Target sequence, a NUMOD4 domain-containing protein from Saprospirales (possibly a single domain of it): METNTTKSFWNECWAKVTTRVPTKQKDYYFSDYGRVKSIDKVTEKEQFLKGSKTIQGFMLLNLRLEGDSTQGSYIHKLVAEEFCKKENDAQKFVVHIDQDNLNNHYQNLKWMTQREMTDFQIKNGVYDPKNRKPSPLNKMNPTRVLSLKKRLKEGKTKKQILAKNFKITMAQLRKIEKGIDWGYITLEDDDNKNSSS

Starting binder sequence, a 121-residue nanobody (VHH): DVQLQESGGGSVQAGGSLTLSCTASGLEVYRLPMGWYRQAPGKERELIATIRANGRAKYKDSVQGRFIITRDNTGDNTKSTVTLQMNRLKPEDTAVYYCNTYNFLLGKNTWGQGTRVTVSS

The site combined target loops around W10, N11, D32, K85 and W182 with helical segments at E82 and Y106 to N108. The binder's CDR1 lay against target K85, Q107 and K110, its CDR2 against N11, C13, D32 and E82, and its CDR3 against Q107, W182 and Y184. Residues are numbered sequentially along each chain, not by an antibody scheme.

Nothing was assayed; all structures and effects on binding were computed. Each round mutated the working design, the best so far, and was compared with it. Only improvements were carried forward.

## Round 1: P33->E

Binder P33, in CDR1, rested against target Q107. In the P33->E mutant, predicted binding was diminished. The glutamate hydrogen-bonded to target N11 and lay against Y184, while binder Y30 gained a hydrogen bond to target E87. These gains may not have repaid the cost of drawing a charge away from water.

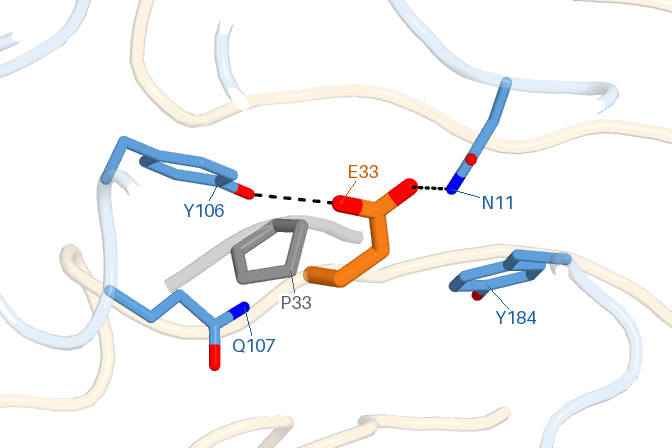
P33->E near target N11, Y106, Q107 and Y184, with the old side chain gray, the new one orange and target residues blue. Here and below, any dashes link polar atoms that lie close in one sampled model; a bond that most other predictions lack is treated as absent in the text.

## Round 2: Y30->I

Binder Y30, also in CDR1, packed against target K85 and E87. The computed effect of Y30->I on binding was strongly detrimental. No reliable pose emerged, so new contacts could not be assigned. A short, branched side chain plausibly could not replace a broad ring lying along these long target side chains.

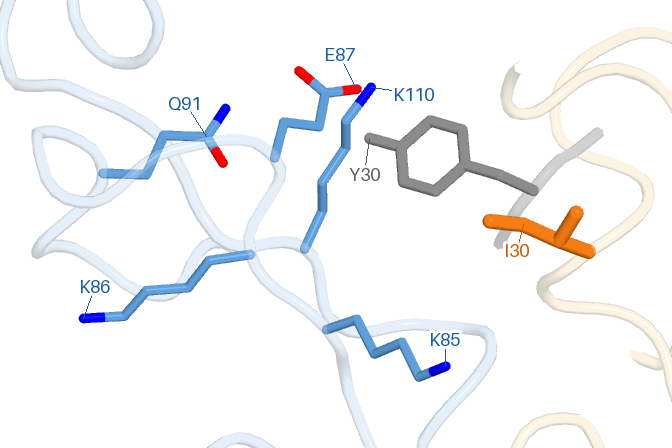
Y30->I near target K85, K86 and E87.

## Round 3: K58->S/Y102->L/N109->Q

In the binder's CDR2, K58 touched target N11 and C13 and hydrogen-bonded to the E12 backbone. In CDR3, Y102 lay against target W182 and Y184, its backbone bonded to Q107, and N109 bonded to the target I180 backbone. With all three mutations, predicted binding went up, and this became the working design.

Binder S58 settled against target W10 and N11, L102 retained the Q107 bond and Y184 contact, and Q109 reached the target G183 backbone. Binder K60 also gained a salt bridge to target E188. Smaller side chains at 58 and 102 may have eased the fit, but no mutation could be credited individually.

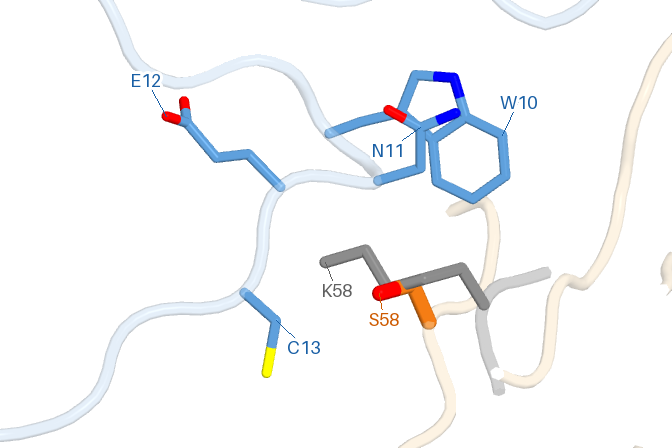
K58->S near target W10, N11, E12 and C13.

## Round 4: Y30->V/P33->R/L105->K

Binder Y30 covered target K85 to E87, P33 touched Y106 and Q107, and CDR3 residue L105 packed against target I97 and N108. Given these mutations, the binder was expected to bind much worse. Binder R33 formed a salt bridge with target D32, but V30 made no lasting contact, K105 moved to target D98, and F104 lost its backbone bond to target Q107. Lost packing at 30 and 105 may have outweighed the new charge pair, though the effects were not separated.

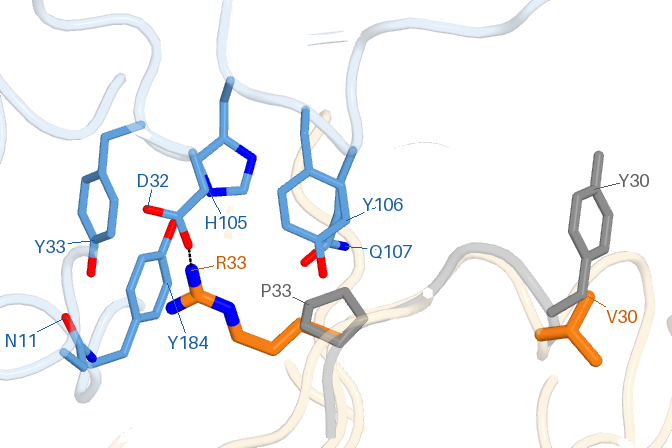
P33->R and Y30->V, with target N11, D32, Y106 and Q107.

## Round 5: S58->G/Y59->F/L106->W

Binder S58 sat against target W10 and N11; its neighbor Y59 only grazed W10, and CDR3 residue L106 only grazed target W182. According to the prediction, the combination made the binder far worse at holding the target. The complex could not be modelled with confidence. Glycine might have loosened CDR2, or tryptophan crowded CDR3, but no contacts were available to decide.

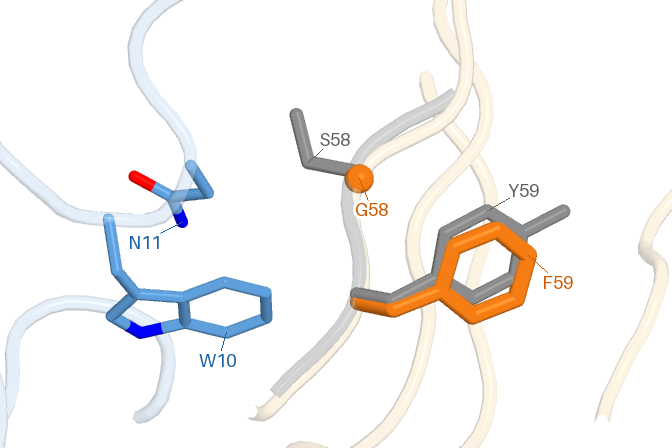
S58->G and Y59->F, laid onto the earlier design's pose, near target W10 and N11.

## Round 6: P33->E

Binder P33 now touched both target Y106 and Q107, in a design carrying the round 3 mutations. Checked in silico on this background, P33->E looked like an upgrade, and it was kept. The glutamate hydrogen-bonded to both target N11 and Y106, despite the nearby negative charge of D32, and binder Y30 again bonded to target E87. The Y106 bond, absent in round 1, may have satisfied the carboxylate well enough to reverse the outcome.

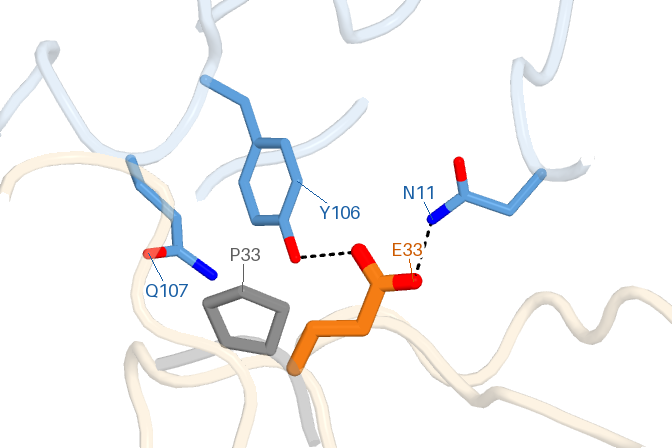
P33->E near target N11, Y106 and Q107.

## Round 7: N103->F

Binder N103, in CDR3, hydrogen-bonded through its backbone to target Y184. In the N103->F mutant, modelled binding was greatly diminished. The phenylalanine merely brushed target Q107, the pose shifted, and binder Y30 lost its hold on target K85 and E87. Asparagine may have supported a loop shape that the bulky ring could not.

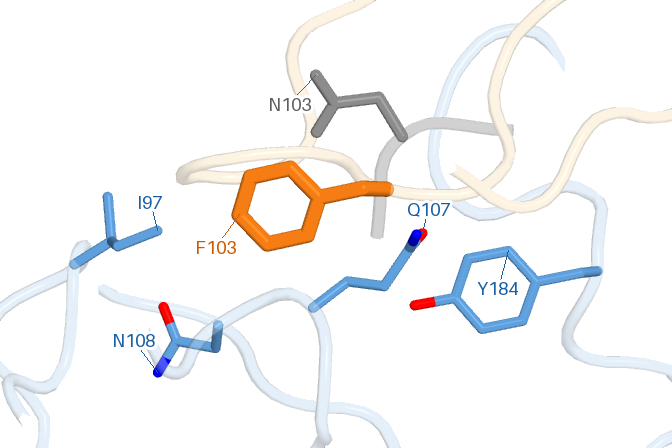
N103->F near target I97, Q107, N108 and Y184.

## Round 8: F104->E

Binder F104, in CDR3, nestled among target Y33, H105, Q107, P142, Y184 and I185, its backbone bonded to Q107. The predicted effect of F104->E was detrimental. The glutamate hydrogen-bonded to target H105, Y106 and Q107 but no longer reached Y33, P142 or I185, and binder E33 lost its bond to target Y106. Added polar bonds apparently could not replace a ring in this largely aromatic and nonpolar pocket.

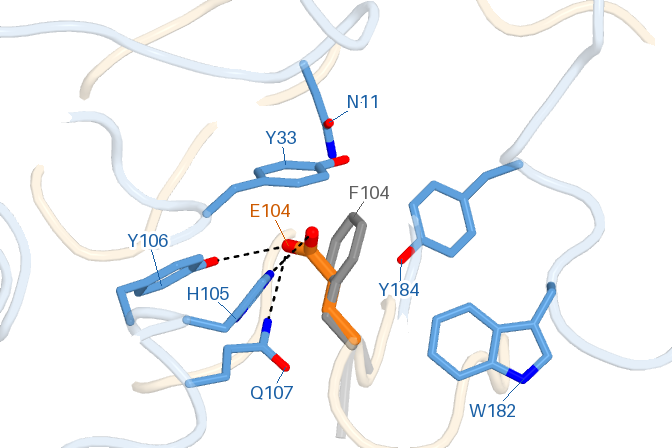
F104->E among target Y33, H105, Y106, Q107 and Y184.

## Round 9: N103->E

Binder N103 still made its backbone hydrogen bond to target Y184. With N103->E, computed binding went down sharply. The glutamate scarcely met target Q107 and Y184; binder F104 took up a backbone bond to Y184, and binder L105 left target I97 for H105. Both aromatic and acidic replacements had now broken the bond at 103, suggesting that asparagine helped position CDR3.

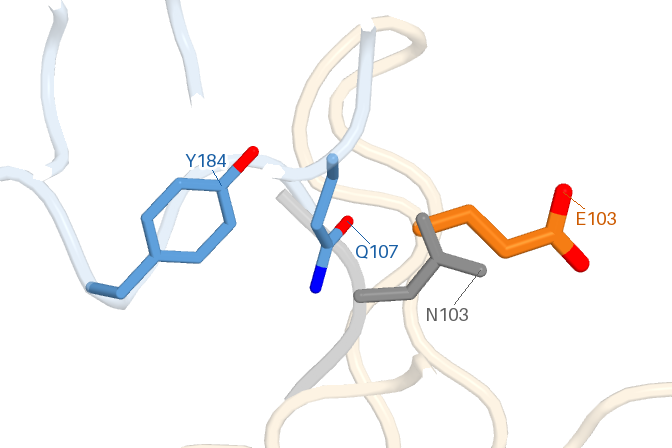
N103->E near target Q107 and Y184.

## Round 10: Q109->W

Binder Q109, near the end of CDR3, lay against target Y184. Given Q109->W, the binder was predicted to bind much worse. Tryptophan also packed against Y184, but distant contacts changed: binder Y30 lost target K85, and binder R56 lost its bond to the target W14 backbone. The large ring may have nudged the whole binder, as the local contact did not explain the loss.

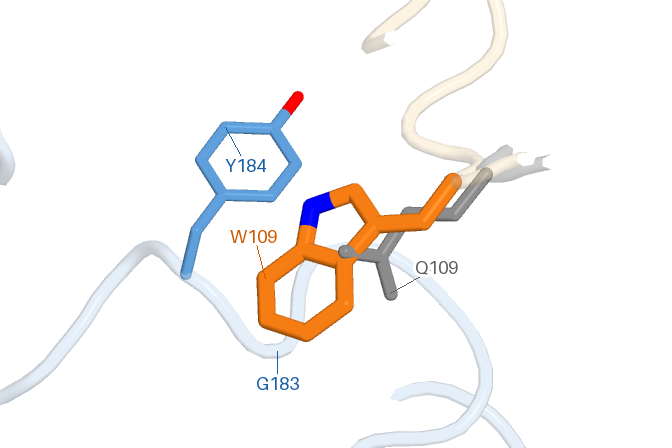
Q109->W near target G183 and Y184.

## Round 11: Q109->N

This mutation restored the starting residue in place of binder Q109, which packed against target Y184. According to the prediction, it made the binder worse at holding the target. Asparagine, one methylene shorter, only skimmed target I180, G183 and Y184. Glutamine therefore seemed to supply useful reach without the bulk of tryptophan.

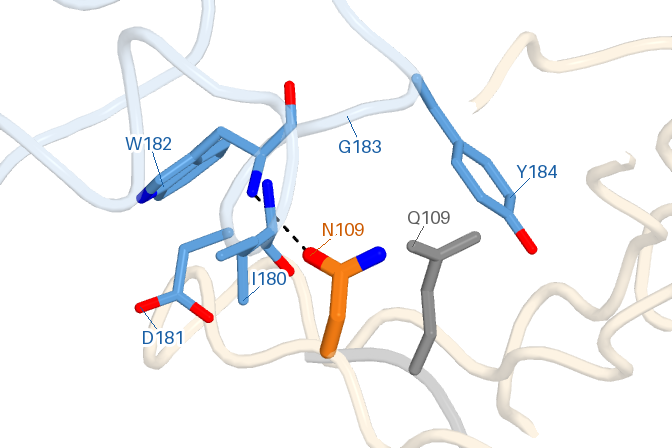
Q109->N near target I180, G183 and Y184.

## Round 12: R52->S/S58->K/F104->Y

Binder R52, in CDR2, formed a salt bridge with target D32, bonded to the N11 backbone and packed against C13, F83 and Y106. Binder S58 also bonded to the target N11 backbone, and F104 filled the pocket beside target Y184. Checked in silico, the triple mutant looked like a major downgrade.

Binder S52 made almost no contact, K58 resumed its starting contacts, and Y104 bonded to target N11 but lost P142 and I185. Removal of the salt bridge and its surrounding packing was a plausible cause, though not an isolated one.

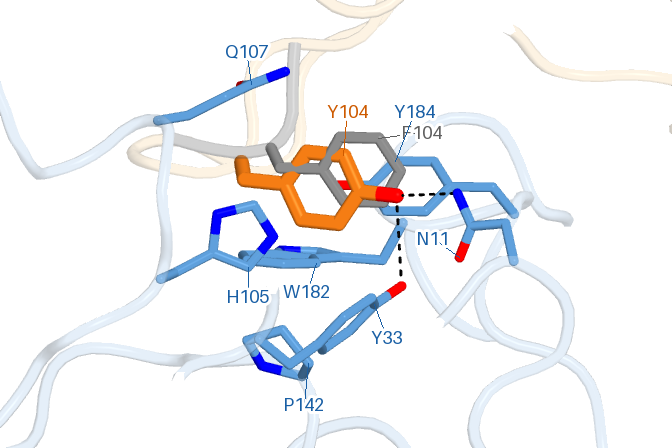
F104->Y among target N11, Y33, H105, Q107, P142 and Y184.

## Round 13: R52->K

Binder R52 paired with target D32, bonded to the N11 backbone and lay among C13, F83 and Y106. In the R52->K mutant, predicted binding was enhanced, and lysine entered the working design. It preserved all of these interactions, so the contacts did not explain the gain. Its smaller charged group may simply have fitted more comfortably.

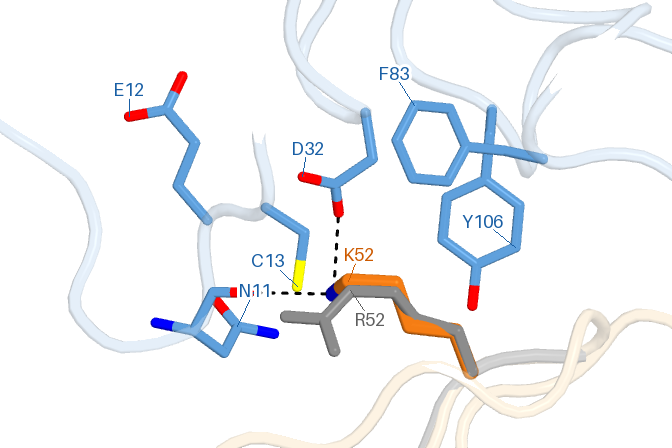
R52->K among target N11, C13, D32, F83 and Y106.

## Round 14: G107->R

Binder G107, in CDR3, shared a backbone-to-backbone hydrogen bond with target W182. The modelled effect of G107->R was severely detrimental. Arginine packed against W182, but that bond disappeared, as did the bonds from binder N103 to target Y184 and binder S58 to target N11. Glycine probably allowed a close approach or backbone conformation that arginine could not.

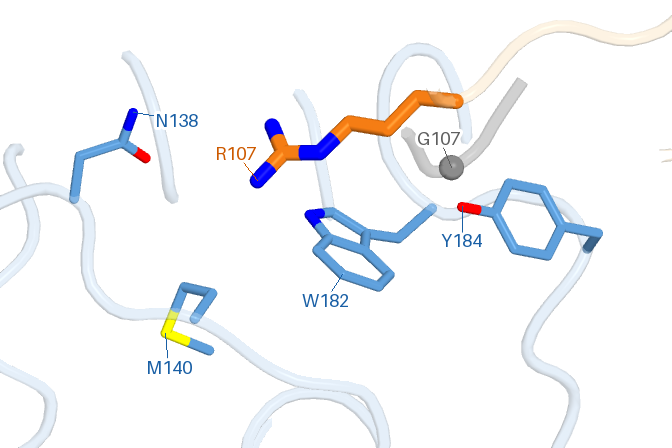
G107->R near target M140, W182 and Y184.

## Round 15: R31->G/E33->P/K52->R

Binder R31, in CDR1, bonded to the target Q107 backbone and packed against K110. Binder E33 bonded to target N11 and Y106, and K52 paired with target D32. With these mutations, expected binding fell steeply, and no dependable pose was found. Two were reversions of earlier gains, but P33 and R52 had coexisted in posed designs, making loss of the R31 side chain a suspect, although it was not tested alone.

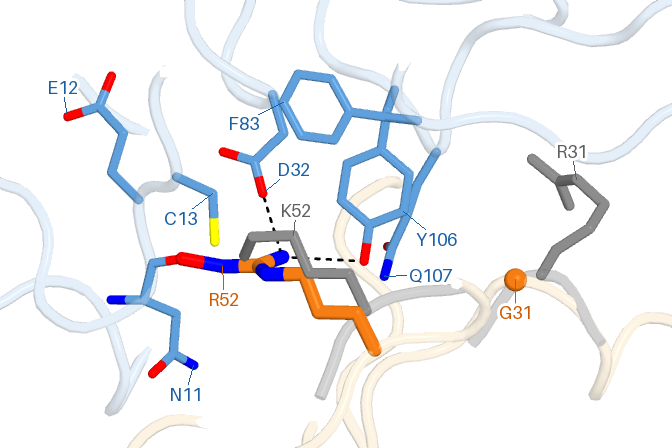
K52->R and R31->G, with target N11, D32, F83, Y106 and Q107.

## Round 16: Q109->P

Binder Q109 remained against target Y184. Given Q109->P, the binder was expected to bind worse. Proline made only glancing contact with target I180, D181 and Y184, and neighboring binder K108 lost its packing against target D181. Like asparagine, proline probably lacked reach, and it may also have constrained the loop.

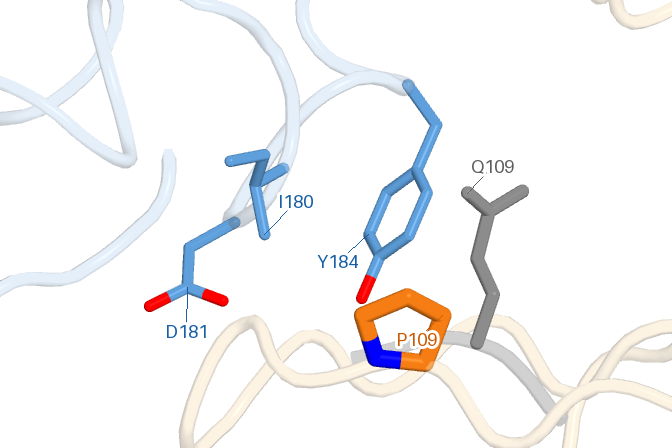
Q109->P near target I180, D181 and Y184.

## Final design and target preferences

The best design came from round 13 and carried P33->E/R52->K/K58->S/Y102->L/N109->Q. It had a confidently modelled interface and was predicted to bind far better than the start.

Final binder sequence: DVQLQESGGGSVQAGGSLTLSCTASGLEVYRLEMGWYRQAPGKERELIATIKANGRASYKDSVQGRFIITRDNTGDNTKSTVTLQMNRLKPEDTAVYYCNTLNFLLGKQTWGQGTRVTVSS

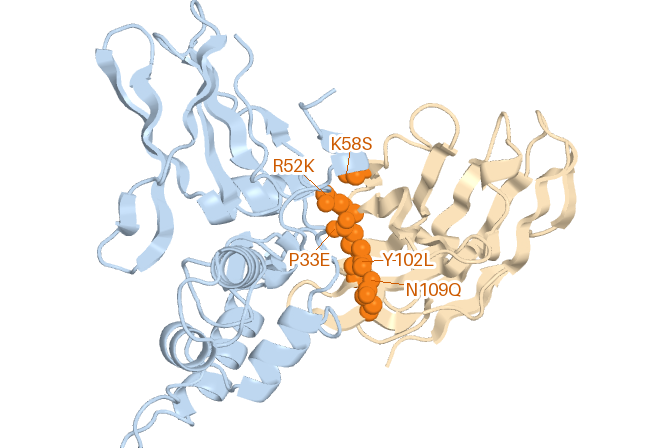
The final complex, with the target pale blue, the binder pale orange and side chains differing from the start as orange spheres.

In the binder's CDR1, the predictions favored tyrosine at 30 against target K85 and E87, and glutamate at 33 when it could bond to both target N11 and Y106. Binder E28 and R31 held the target K110 region, although neither was tested alone. In CDR2, they favored a long positive side chain at 52 facing target D32, with lysine ahead of arginine. Binder R56 supplied another salt bridge, to target E82.

In CDR3, the predictions favored phenylalanine at 104 in the pocket around target P142, Y184 and I185, and glutamine at 109 against Y184. They also favored asparagine at 103 and glycine at 107, which preserved backbone bonds to target Y184 and W182. Binder S58, L102 and L105 were supported only by combined mutations.

The changes to avoid, by these predictions, were small aliphatic residues at binder 30, a negative charge at 104, replacements that disturbed the backbone bonds at 103 or 107, and shorter or much bulkier residues at 109. New hydrogen bonds or salt bridges did not improve predicted binding when they came at the expense of established packing.